Researcher: The target is bL21, a protein of the large ribosomal subunit. The site is a patch of strands and adjoining loops, and the binder is a nanobody, numbered sequentially along its chain.

Target: MYAIIKTGGKQIKVEEGQTVYIEKLAAEAGETVTFEDVLFVGGDNVKVGNPTVEGATVTAKVEKQGRAKKITVFRYKPKKNVHKKQGHRQPYTKVTIEKINA

Starting binder: QVQLVESGGGLVQAGGSLRLSCAASGFTDSILVMHWYRQAPGKEREWVAAIATRNGGTHYADSVKGRFTISRDNAKNTVYLQMNSLKPEDTAVYYCNVFVPEEEYGVTQYWGQGTQVTVSA

Predicted starting complex, target first:
């Protein structure tokens, strides 16, 4: 059984027990979060959203909050002043999918 | 290059039948599910039927159960909607929709342009 959920403006396919990296959520490690924007549930008991599947949720455990490894922007600038551009690190939330409630 | 093309729409009398087709091109073997939706004038789009591509499981909205049958060509990439015992309330533009995995766990939806079905009393 799998679900397609929308979170952080993205659509992702998830299965129970799967670990995924998603757009940052306001939650702490160890908390359980609930995704209510379930677009589709697949497997033996298919449910189709219009646009979401009514009453369906996905619960997940927050494993950690983090930032992606620094993306090295190849921009060399002479060190004549204090104008320095730092690398950009994308925030994320690592979650483990616990249950698809369909 | 990804395309969904619906066909088979038209004008039919109440009690009649039509068969819709949706030809999918430019897709690989990654289509998860193929759907039919419909939208009547002044109403929200509603789901009609779905077929899962791996196990062939079929699902229907209550309003069409027993009258409509979704099926898929064994050669793949084409889904059909056989519509029997048509009623004026089935009048709508019928759309094909697919869910396609794009990356490790990303998903994209694709929609066809629609085909008109008109059921006269």
């Amino acid at each position: 059984m799998y679900a397609i959920i929308k979170t952080g403006g993205k659509q992702i396919k998830v299965e129970e027990g799967q670990t995924v990296y998603i757009e940052k959520l306001a939650a702490e490690a160890g908390e359980t979060v609930t995704f209510e924007d379930v677009l589709f549930v697949g497997g033996d008991n298919v449910k189709v959203g219009n646009p979401t599947v009514e009453g369906a949720t996905v619960t997940a455990k927050v494993e950690k909050q983090g930032r992606a490894k620094k993306i090295t922007v190849f921009r060399y600038k002479p060190k004549k002043n204090v104008h320095k551009k730092q690398g950009h690190r994308q925030p994320y939330t690592k979650v483990t999918i616990e249950k698809i409630n369909a | 290059q990804v395309q969904l093309v619906e066909s088979g729409g038209g004008l039919v009398q109440a009690g009649g039948s039509l068969r819709l087709s949706c030809a999918a091109s430019g897709f690989t073997d990654s289509i998860l599910v193929m759907h039919w939706y419909r939208q009547a004038p002044g109403k929200e789009r509603e789901w009609v039927a779905a077929i899962a591509t791996r196990n062939g499981g079929t699902h229907y909205a209550d309003s069409v159960k027993g009258r409509f049958t979704i099926s898929r060509d064994n050669a793949k990439n084409t889904v059909y909607l056989q519509m029997n015992s048509l009623k004026p309330e089935d009048t709508a533009v019928y759309y094909c929709n697919v869910f396609v995995p794009e990356e490790e766990y990303g998903v994209t939806q694709y929609w066809g342009q629609g085909t008109q079905v008109t059921v006269s009393a």

Modeller: Every structure and outcome here is computed, with no assay behind it. Each mutant is built on the best design so far, the incumbent, and compared with it.

Researcher: The binder's CDR3 residues Pro101 and Glu102 have no steady target contact. Are Pro101→Leu and Glu102→Thr bad news for binding?

Modeller: No, predicted binding rises sharply, and both swaps carry forward. Leu101 packs against target Lys13, while Thr102 stays clear. Leucine plausibly suits lysine's hydrocarbon stem, though the swaps aren't tested separately.

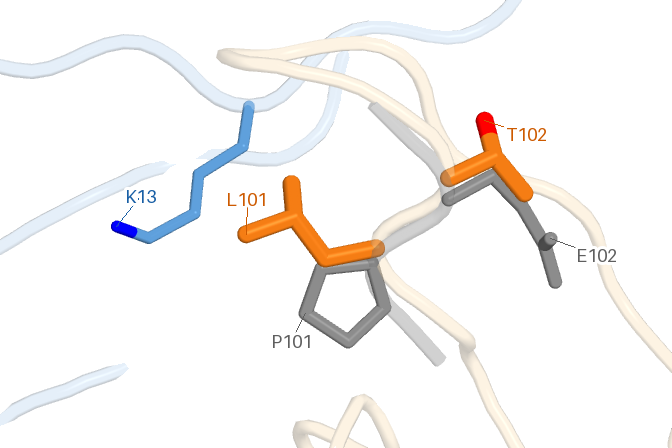
Pro101→Leu and Glu102→Thr near target Lys13, with old side chains gray, new ones orange and target residues blue. Throughout, dashed lines are the polar contacts of just the one model drawn; only those that persist from model to model count as bonds in the text.

Researcher: In CDR1, Leu32 touches target Lys13. In CDR3, Phe99 packs against target Ile4, Leu39 and Phe40, and Gln109 hydrogen-bonds to target Gln11. Would Leu32→Phe, Phe99→His and Gln109→Leu improve on the incumbent?

Modeller: No, a predicted setback. Phe32 adds target Tyr2 and Ile4, but His99 keeps only Ile4, and Leu109 merely grazes Gln11. Framework Tyr37 and Arg45 also lose their hydrogen bonds to target Gly49 and Asn50. Those losses may outweigh the added packing.

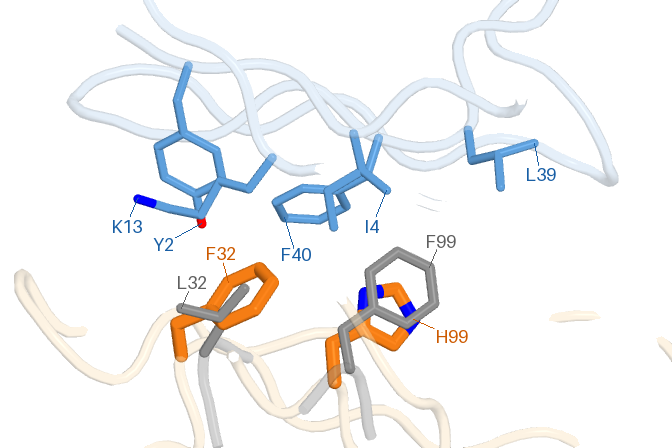
Leu32→Phe and Phe99→His with target Tyr2, Ile4, Lys13, Leu39 and Phe40.

Researcher: CDR3's Gly106 brushes target Gln11 and Ile12. Would Gly106→Leu, with Leu32→Gly at the Lys13 contact, leave binding unaffected?

Modeller: No, computed binding drops. Leu106 reaches target Lys10 and binder Tyr37 gains target Val48, but Gly32 loses its contact. Binder Phe99, Leu101 and Gln109 let go of Leu39, Lys13 and Gln11, respectively, suggesting a wider loosening.

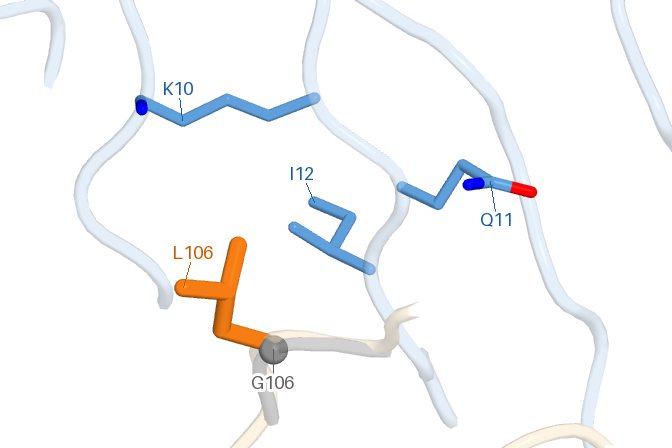
Gly106→Leu with target Lys10, Gln11 and Ile12.

Researcher: Leu32 and Leu101 share target Lys13, and CDR1's Val33 touches target Phe40. Say we make Leu32→Thr, Val33→Leu and Leu101→Tyr. Gain, loss or no real change?

Modeller: A large predicted loss. No reliable binding arrangement emerges, so contacts cannot show which swap is responsible.

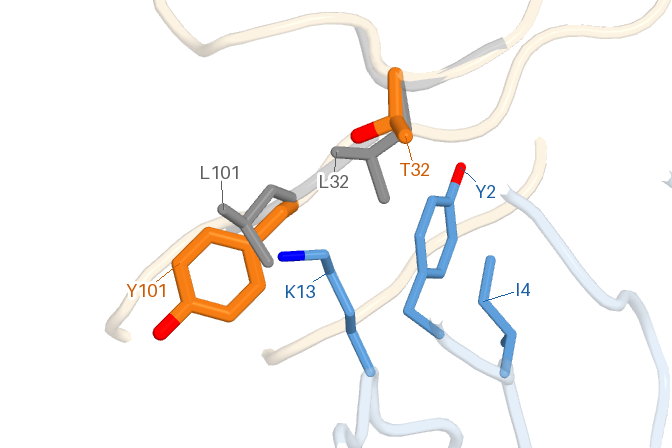
Leu101→Tyr and Leu32→Thr, overlaid on the incumbent's pose, with target Tyr2, Ile4 and Lys13.

Researcher: CDR3's Tyr105 packs against target Ile12 and Val20, pairs backbones with Lys13, and hydrogen-bonds to Tyr21's backbone. Is binding preserved, improved or reduced by Tyr105→Arg, with Leu32→Tyr beside Lys13?

Modeller: Greatly reduced in the prediction, with no dependable pose. Arginine may be a poor substitute for a ring lying against hydrophobic residues, but Tyr32 could contribute.

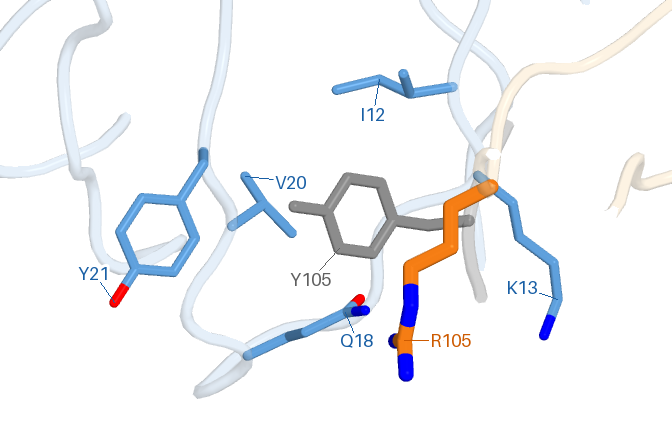
Tyr105→Arg, overlaid on the incumbent's pose, with target Ile12, Lys13, Val20 and Tyr21.

Researcher: CDR3's Val107 touches target Ile4, Gln11, Ile12 and Lys13, and pairs backbones with Gln11. How does Val107→Pro rank, combined with Phe99→Tyr at the Ile4 patch and Leu101→Phe at Lys13?

Modeller: Far below the incumbent, by prediction, and its placement is uncertain. Proline lacks a backbone NH and could disrupt the pairing, though either aromatic swap might also hurt.

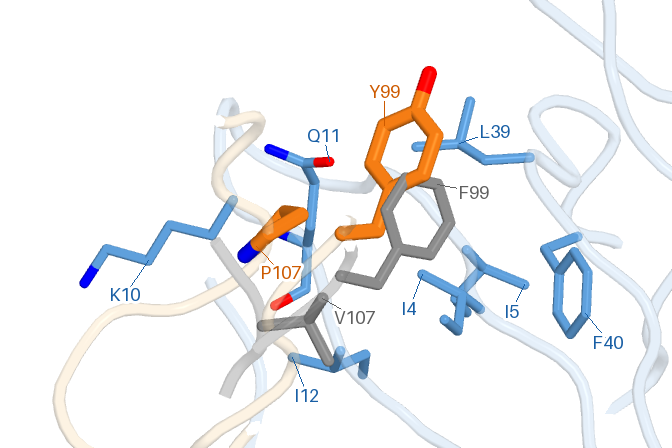
Val107→Pro and Phe99→Tyr, overlaid on the incumbent's pose, with target Ile4, Gln11, Ile12, Leu39 and Phe40.

Researcher: Take the two leucines touching target Lys13. Do Leu32→Phe and Leu101→Tyr spell trouble?

Modeller: Yes, predicted binding suffers badly, and the complex has no trustworthy pose. Two rings might crowd that lysine.

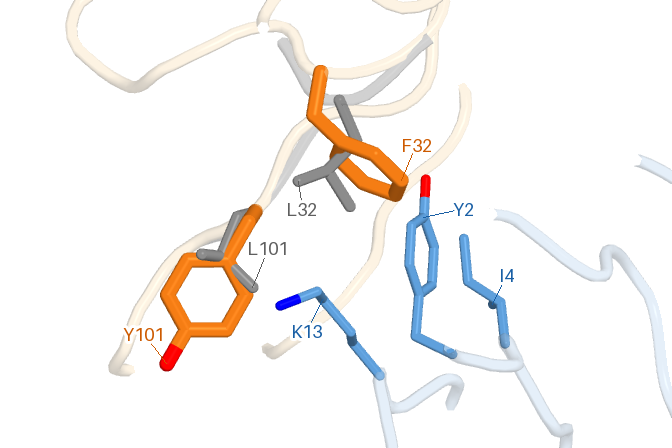
Leu32→Phe and Leu101→Tyr, overlaid on the incumbent's pose, with target Tyr2, Ile4 and Lys13.

Researcher: Would we improve on the incumbent with Leu32→Arg beside target Lys13 and Tyr105→Phe at the Ile12 and Val20 contact?

Modeller: No, a major predicted setback, without a settled pose. Arginine brings positive charge near a lysine, and phenylalanine lacks the hydroxyl to bond with target Tyr21's backbone. Either could matter.

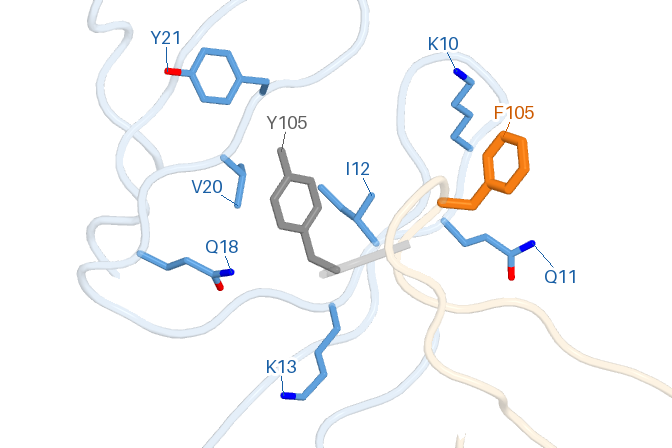
Tyr105→Phe, overlaid on the incumbent's pose, with target Ile12, Lys13, Val20 and Tyr21.

Researcher: Phe99 covers target Ile4, Leu39 and Phe40, and Gln109 bonds to target Gln11. Is it true that Phe99→Ile and Gln109→His would leave binding unaffected?

Modeller: No, modelled binding drops steeply, and no convincing complex forms. Isoleucine may not span that hydrophobic patch, and histidine may not reproduce the hydrogen bond.

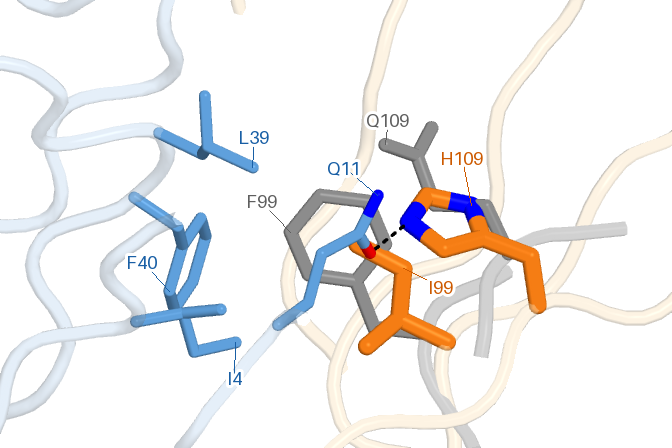
Phe99→Ile and Gln109→His with target Ile4, Gln11, Leu39 and Phe40.

Researcher: Say we make Leu101→Tyr at target Lys13 and Tyr105→Leu at Ile12 and Val20. Gain, loss or neither?

Modeller: A heavy predicted loss, with the pose unresolved. Every mutant with a ring at 101 has fared this way, suggesting limited room, although each carries other swaps.

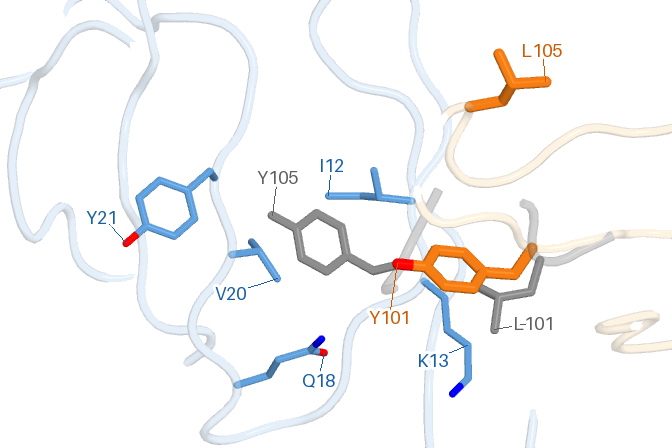
Tyr105→Leu and Leu101→Tyr, overlaid on the incumbent's pose, with target Ile12, Lys13, Val20 and Tyr21.

Researcher: Ala52 in CDR2 and Thr108 in CDR3 lack steady target contacts. Do Ala52→Glu and Thr108→Glu preserve, improve or reduce binding?

Modeller: They improve predicted binding, and both join the incumbent. Glu52 hydrogen-bonds to the backbone of target Gly43, while Glu108 only skims Gln11. A longer polar side chain reaching that loop is a plausible explanation, though not an isolated one.

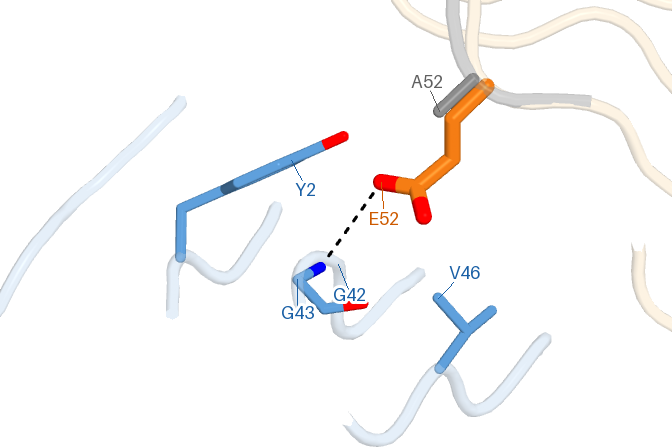
Ala52→Glu with target Tyr2, Gly42, Gly43 and Val46.

Researcher: With Glu52 bonded to target Gly43 and Tyr105 against Ile12 and Val20, where do Glu52→Tyr and Tyr105→Gln rank?

Modeller: Far below the incumbent in predicted binding. Tyr52 keeps the Gly43 bond and adds target Tyr2, Phe40 and Val46. Gln105 retains Val20 and the Lys13 pairing but loses Ile12 and the Tyr21 bond, while binder Phe99 loses Leu39. Added packing elsewhere apparently fails to compensate.

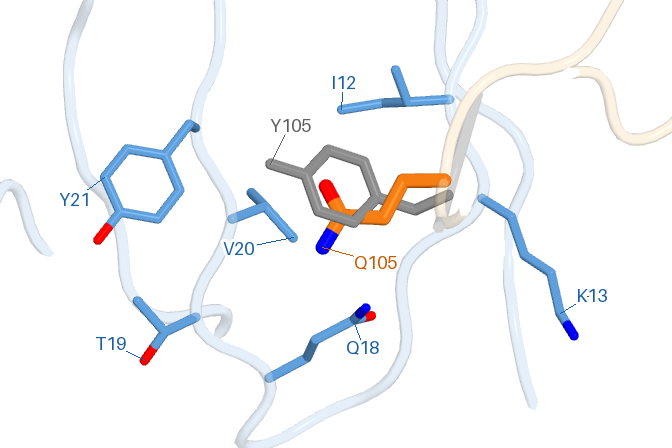
Tyr105→Gln with target Ile12, Lys13, Val20 and Tyr21.

Researcher: CDR2's Arg54 has no steady contact, and Gly106 grazes target Gln11 and Ile12. Are Arg54→Ser and Gly106→Leu bad news?

Modeller: No, the predicted news is neutral, so the incumbent stays. Ser54 remains clear, and Leu106 packs against target Lys10 without evident benefit. This hints that Gly32 was the liability in the earlier Leu106 mutant.

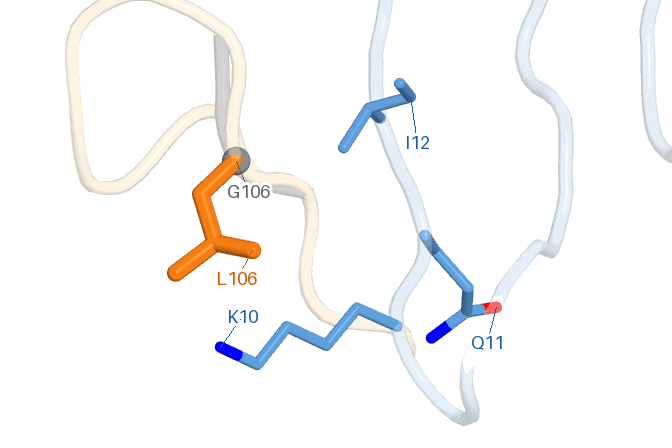
Gly106→Leu with target Lys10, Gln11 and Ile12.

Researcher: Would Tyr105→Val and Gly106→Ala, both next to target Ile12, improve on the incumbent?

Modeller: No, a computed setback. Val105 keeps Ile12 and the Lys13 pairing but loses target Val20 and the Tyr21 bond, probably because it is short and has no hydroxyl. Ala106 just brushes Gln11.

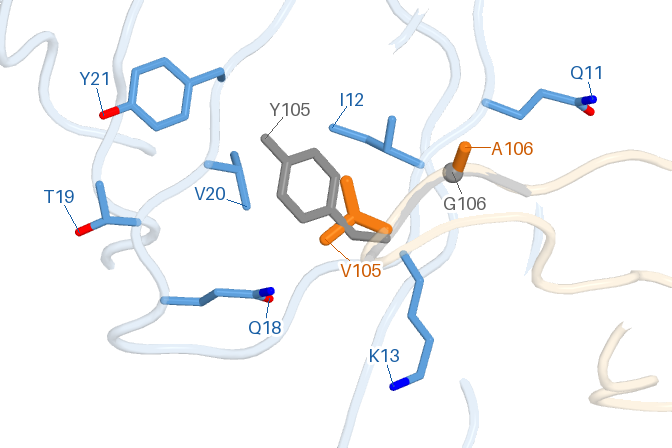
Tyr105→Val and Gly106→Ala with target Gln11, Ile12, Lys13, Val20 and Tyr21.

Researcher: Leu32 touches target Lys13, and CDR2's His59 touches target Val46. Would binding be unaffected by Leu32→Asp and His59→Ile?

Modeller: No, predicted binding falls sharply, with no credible pose. Aspartate might seem a partner for lysine, but this position may need nonpolar packing instead. Ile59's share is unknown.

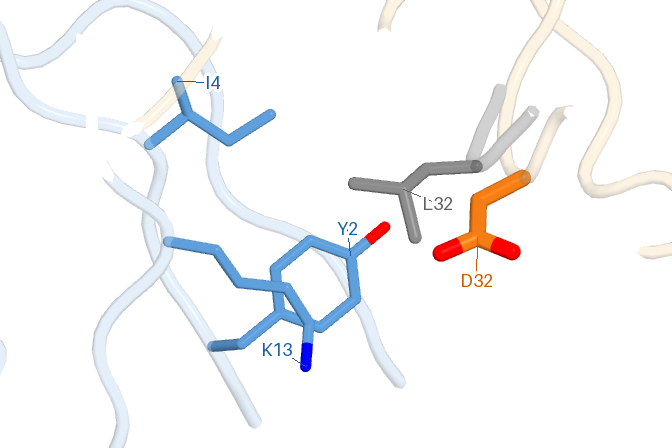
Leu32→Asp, overlaid on the incumbent's pose, with target Tyr2, Ile4 and Lys13.

Researcher: Leu32 meets target Lys13, Phe99 now meets Ile4 and Leu39, and Val107 lies along Gln11 to Lys13. Say we make Leu32→Ile, Phe99→Tyr and Val107→Leu. Gain, loss or neither?

Modeller: A large predicted loss, with no reliable placement. The swaps look conservative, but an added hydroxyl or a longer side chain could upset the close packing around target Ile4.

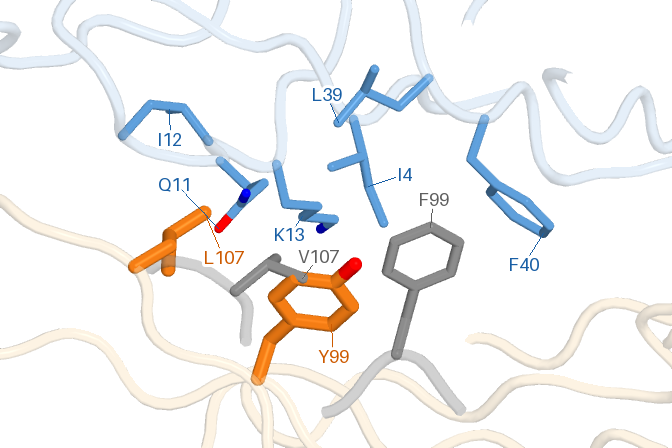
Val107→Leu and Phe99→Tyr with target Ile4, Gln11, Ile12, Lys13, Leu39 and Phe40.

Researcher: Is binding preserved, improved or reduced by Leu32→Tyr at target Lys13, plus Gly106→Leu beside Gln11 and Ile12?

Modeller: Reduced, as modelled. Tyr32 adds target Tyr2, and Leu106 reaches Lys10. Binder Tyr37 gains Val48 but loses its Gly49 bond, His35 loses Val48, and Phe99 loses Leu39. Since Leu106 appeared in a neutral mutant, I suspect the ring at 32 shifts the binder.

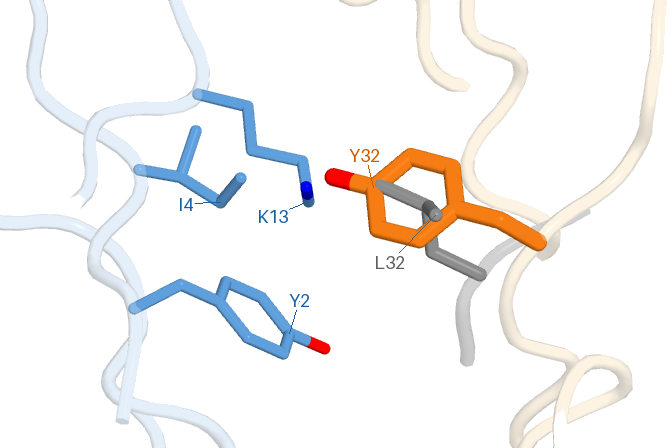
Leu32→Tyr with target Tyr2, Ile4 and Lys13.

Researcher: Leu32 touches target Lys13, while CDR2's Gly57 and CDR3's Glu103 have no steady contacts. How do Leu32→Ile, Gly57→Ser and Glu103→Gly rank?

Modeller: Above the incumbent in predicted binding, and all three are kept. Ile32 packs against target Tyr2, Ile4 and Lys13, perhaps fitting without a ring's bulk. Ser57 and Gly103 stay clear, though indirect effects are possible. The earlier Ile32 mutant's loss now points toward Tyr99 or Leu107.

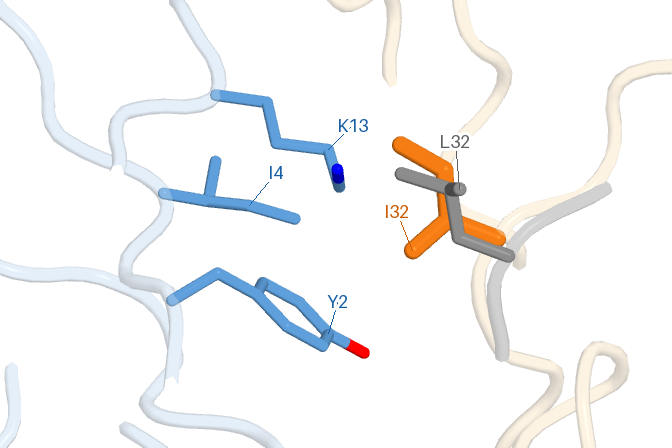
Leu32→Ile with target Tyr2, Ile4 and Lys13.

Researcher: Which design is best overall?

Modeller: That one, with a confidently modelled interface and predicted binding far above the start. It carries Leu32→Ile, Ala52→Glu, Gly57→Ser, Pro101→Leu, Glu102→Thr, Glu103→Gly and Thr108→Glu.

Final binder: QVQLVESGGGLVQAGGSLRLSCAASGFTDSIIVMHWYRQAPGKEREWVAAIETRNGSTHYADSVKGRFTISRDNAKNTVYLQMNSLKPEDTAVYYCNVFVLTGEYGVEQYWGQGTQVTVSA

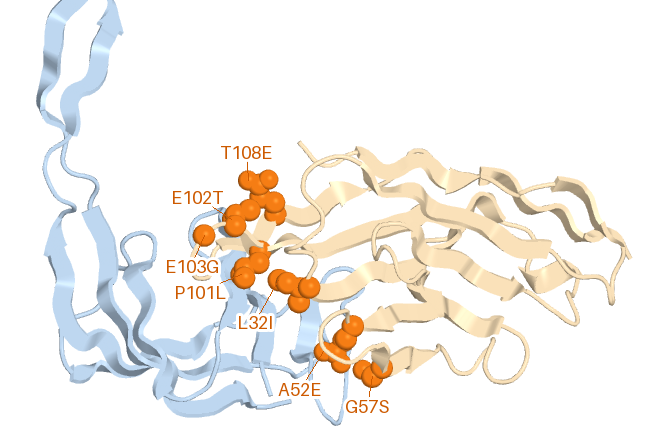
The final complex, target pale blue and binder pale orange, with side chains that differ from the start as orange spheres.

Researcher: What does this target want from a binder?

Modeller: The predictions favor a CDR3 paired with the target's Gln11 to Lys13 strand. Binder Val107 supplies compact packing, Gln109 bonds to Gln11, and Tyr105 offers a ring for Ile12 and Val20 plus a hydroxyl for Tyr21's backbone. They also favor aliphatic Ile32 and Leu101 around target Lys13, Phe99 against Ile4 and Leu39, and Glu52 bonding to Tyr2 and Gly43.

Binder Val33, His35, Trp47 and His59 cover target Phe40, Val46 and Val48, while framework Tyr37 and Arg45 hold Gly49 and Asn50. The predictions disfavor rings at 32 or 101, charge or glycine at 32, and replacing Phe99, Tyr105 or Val107, although every such swap came with others.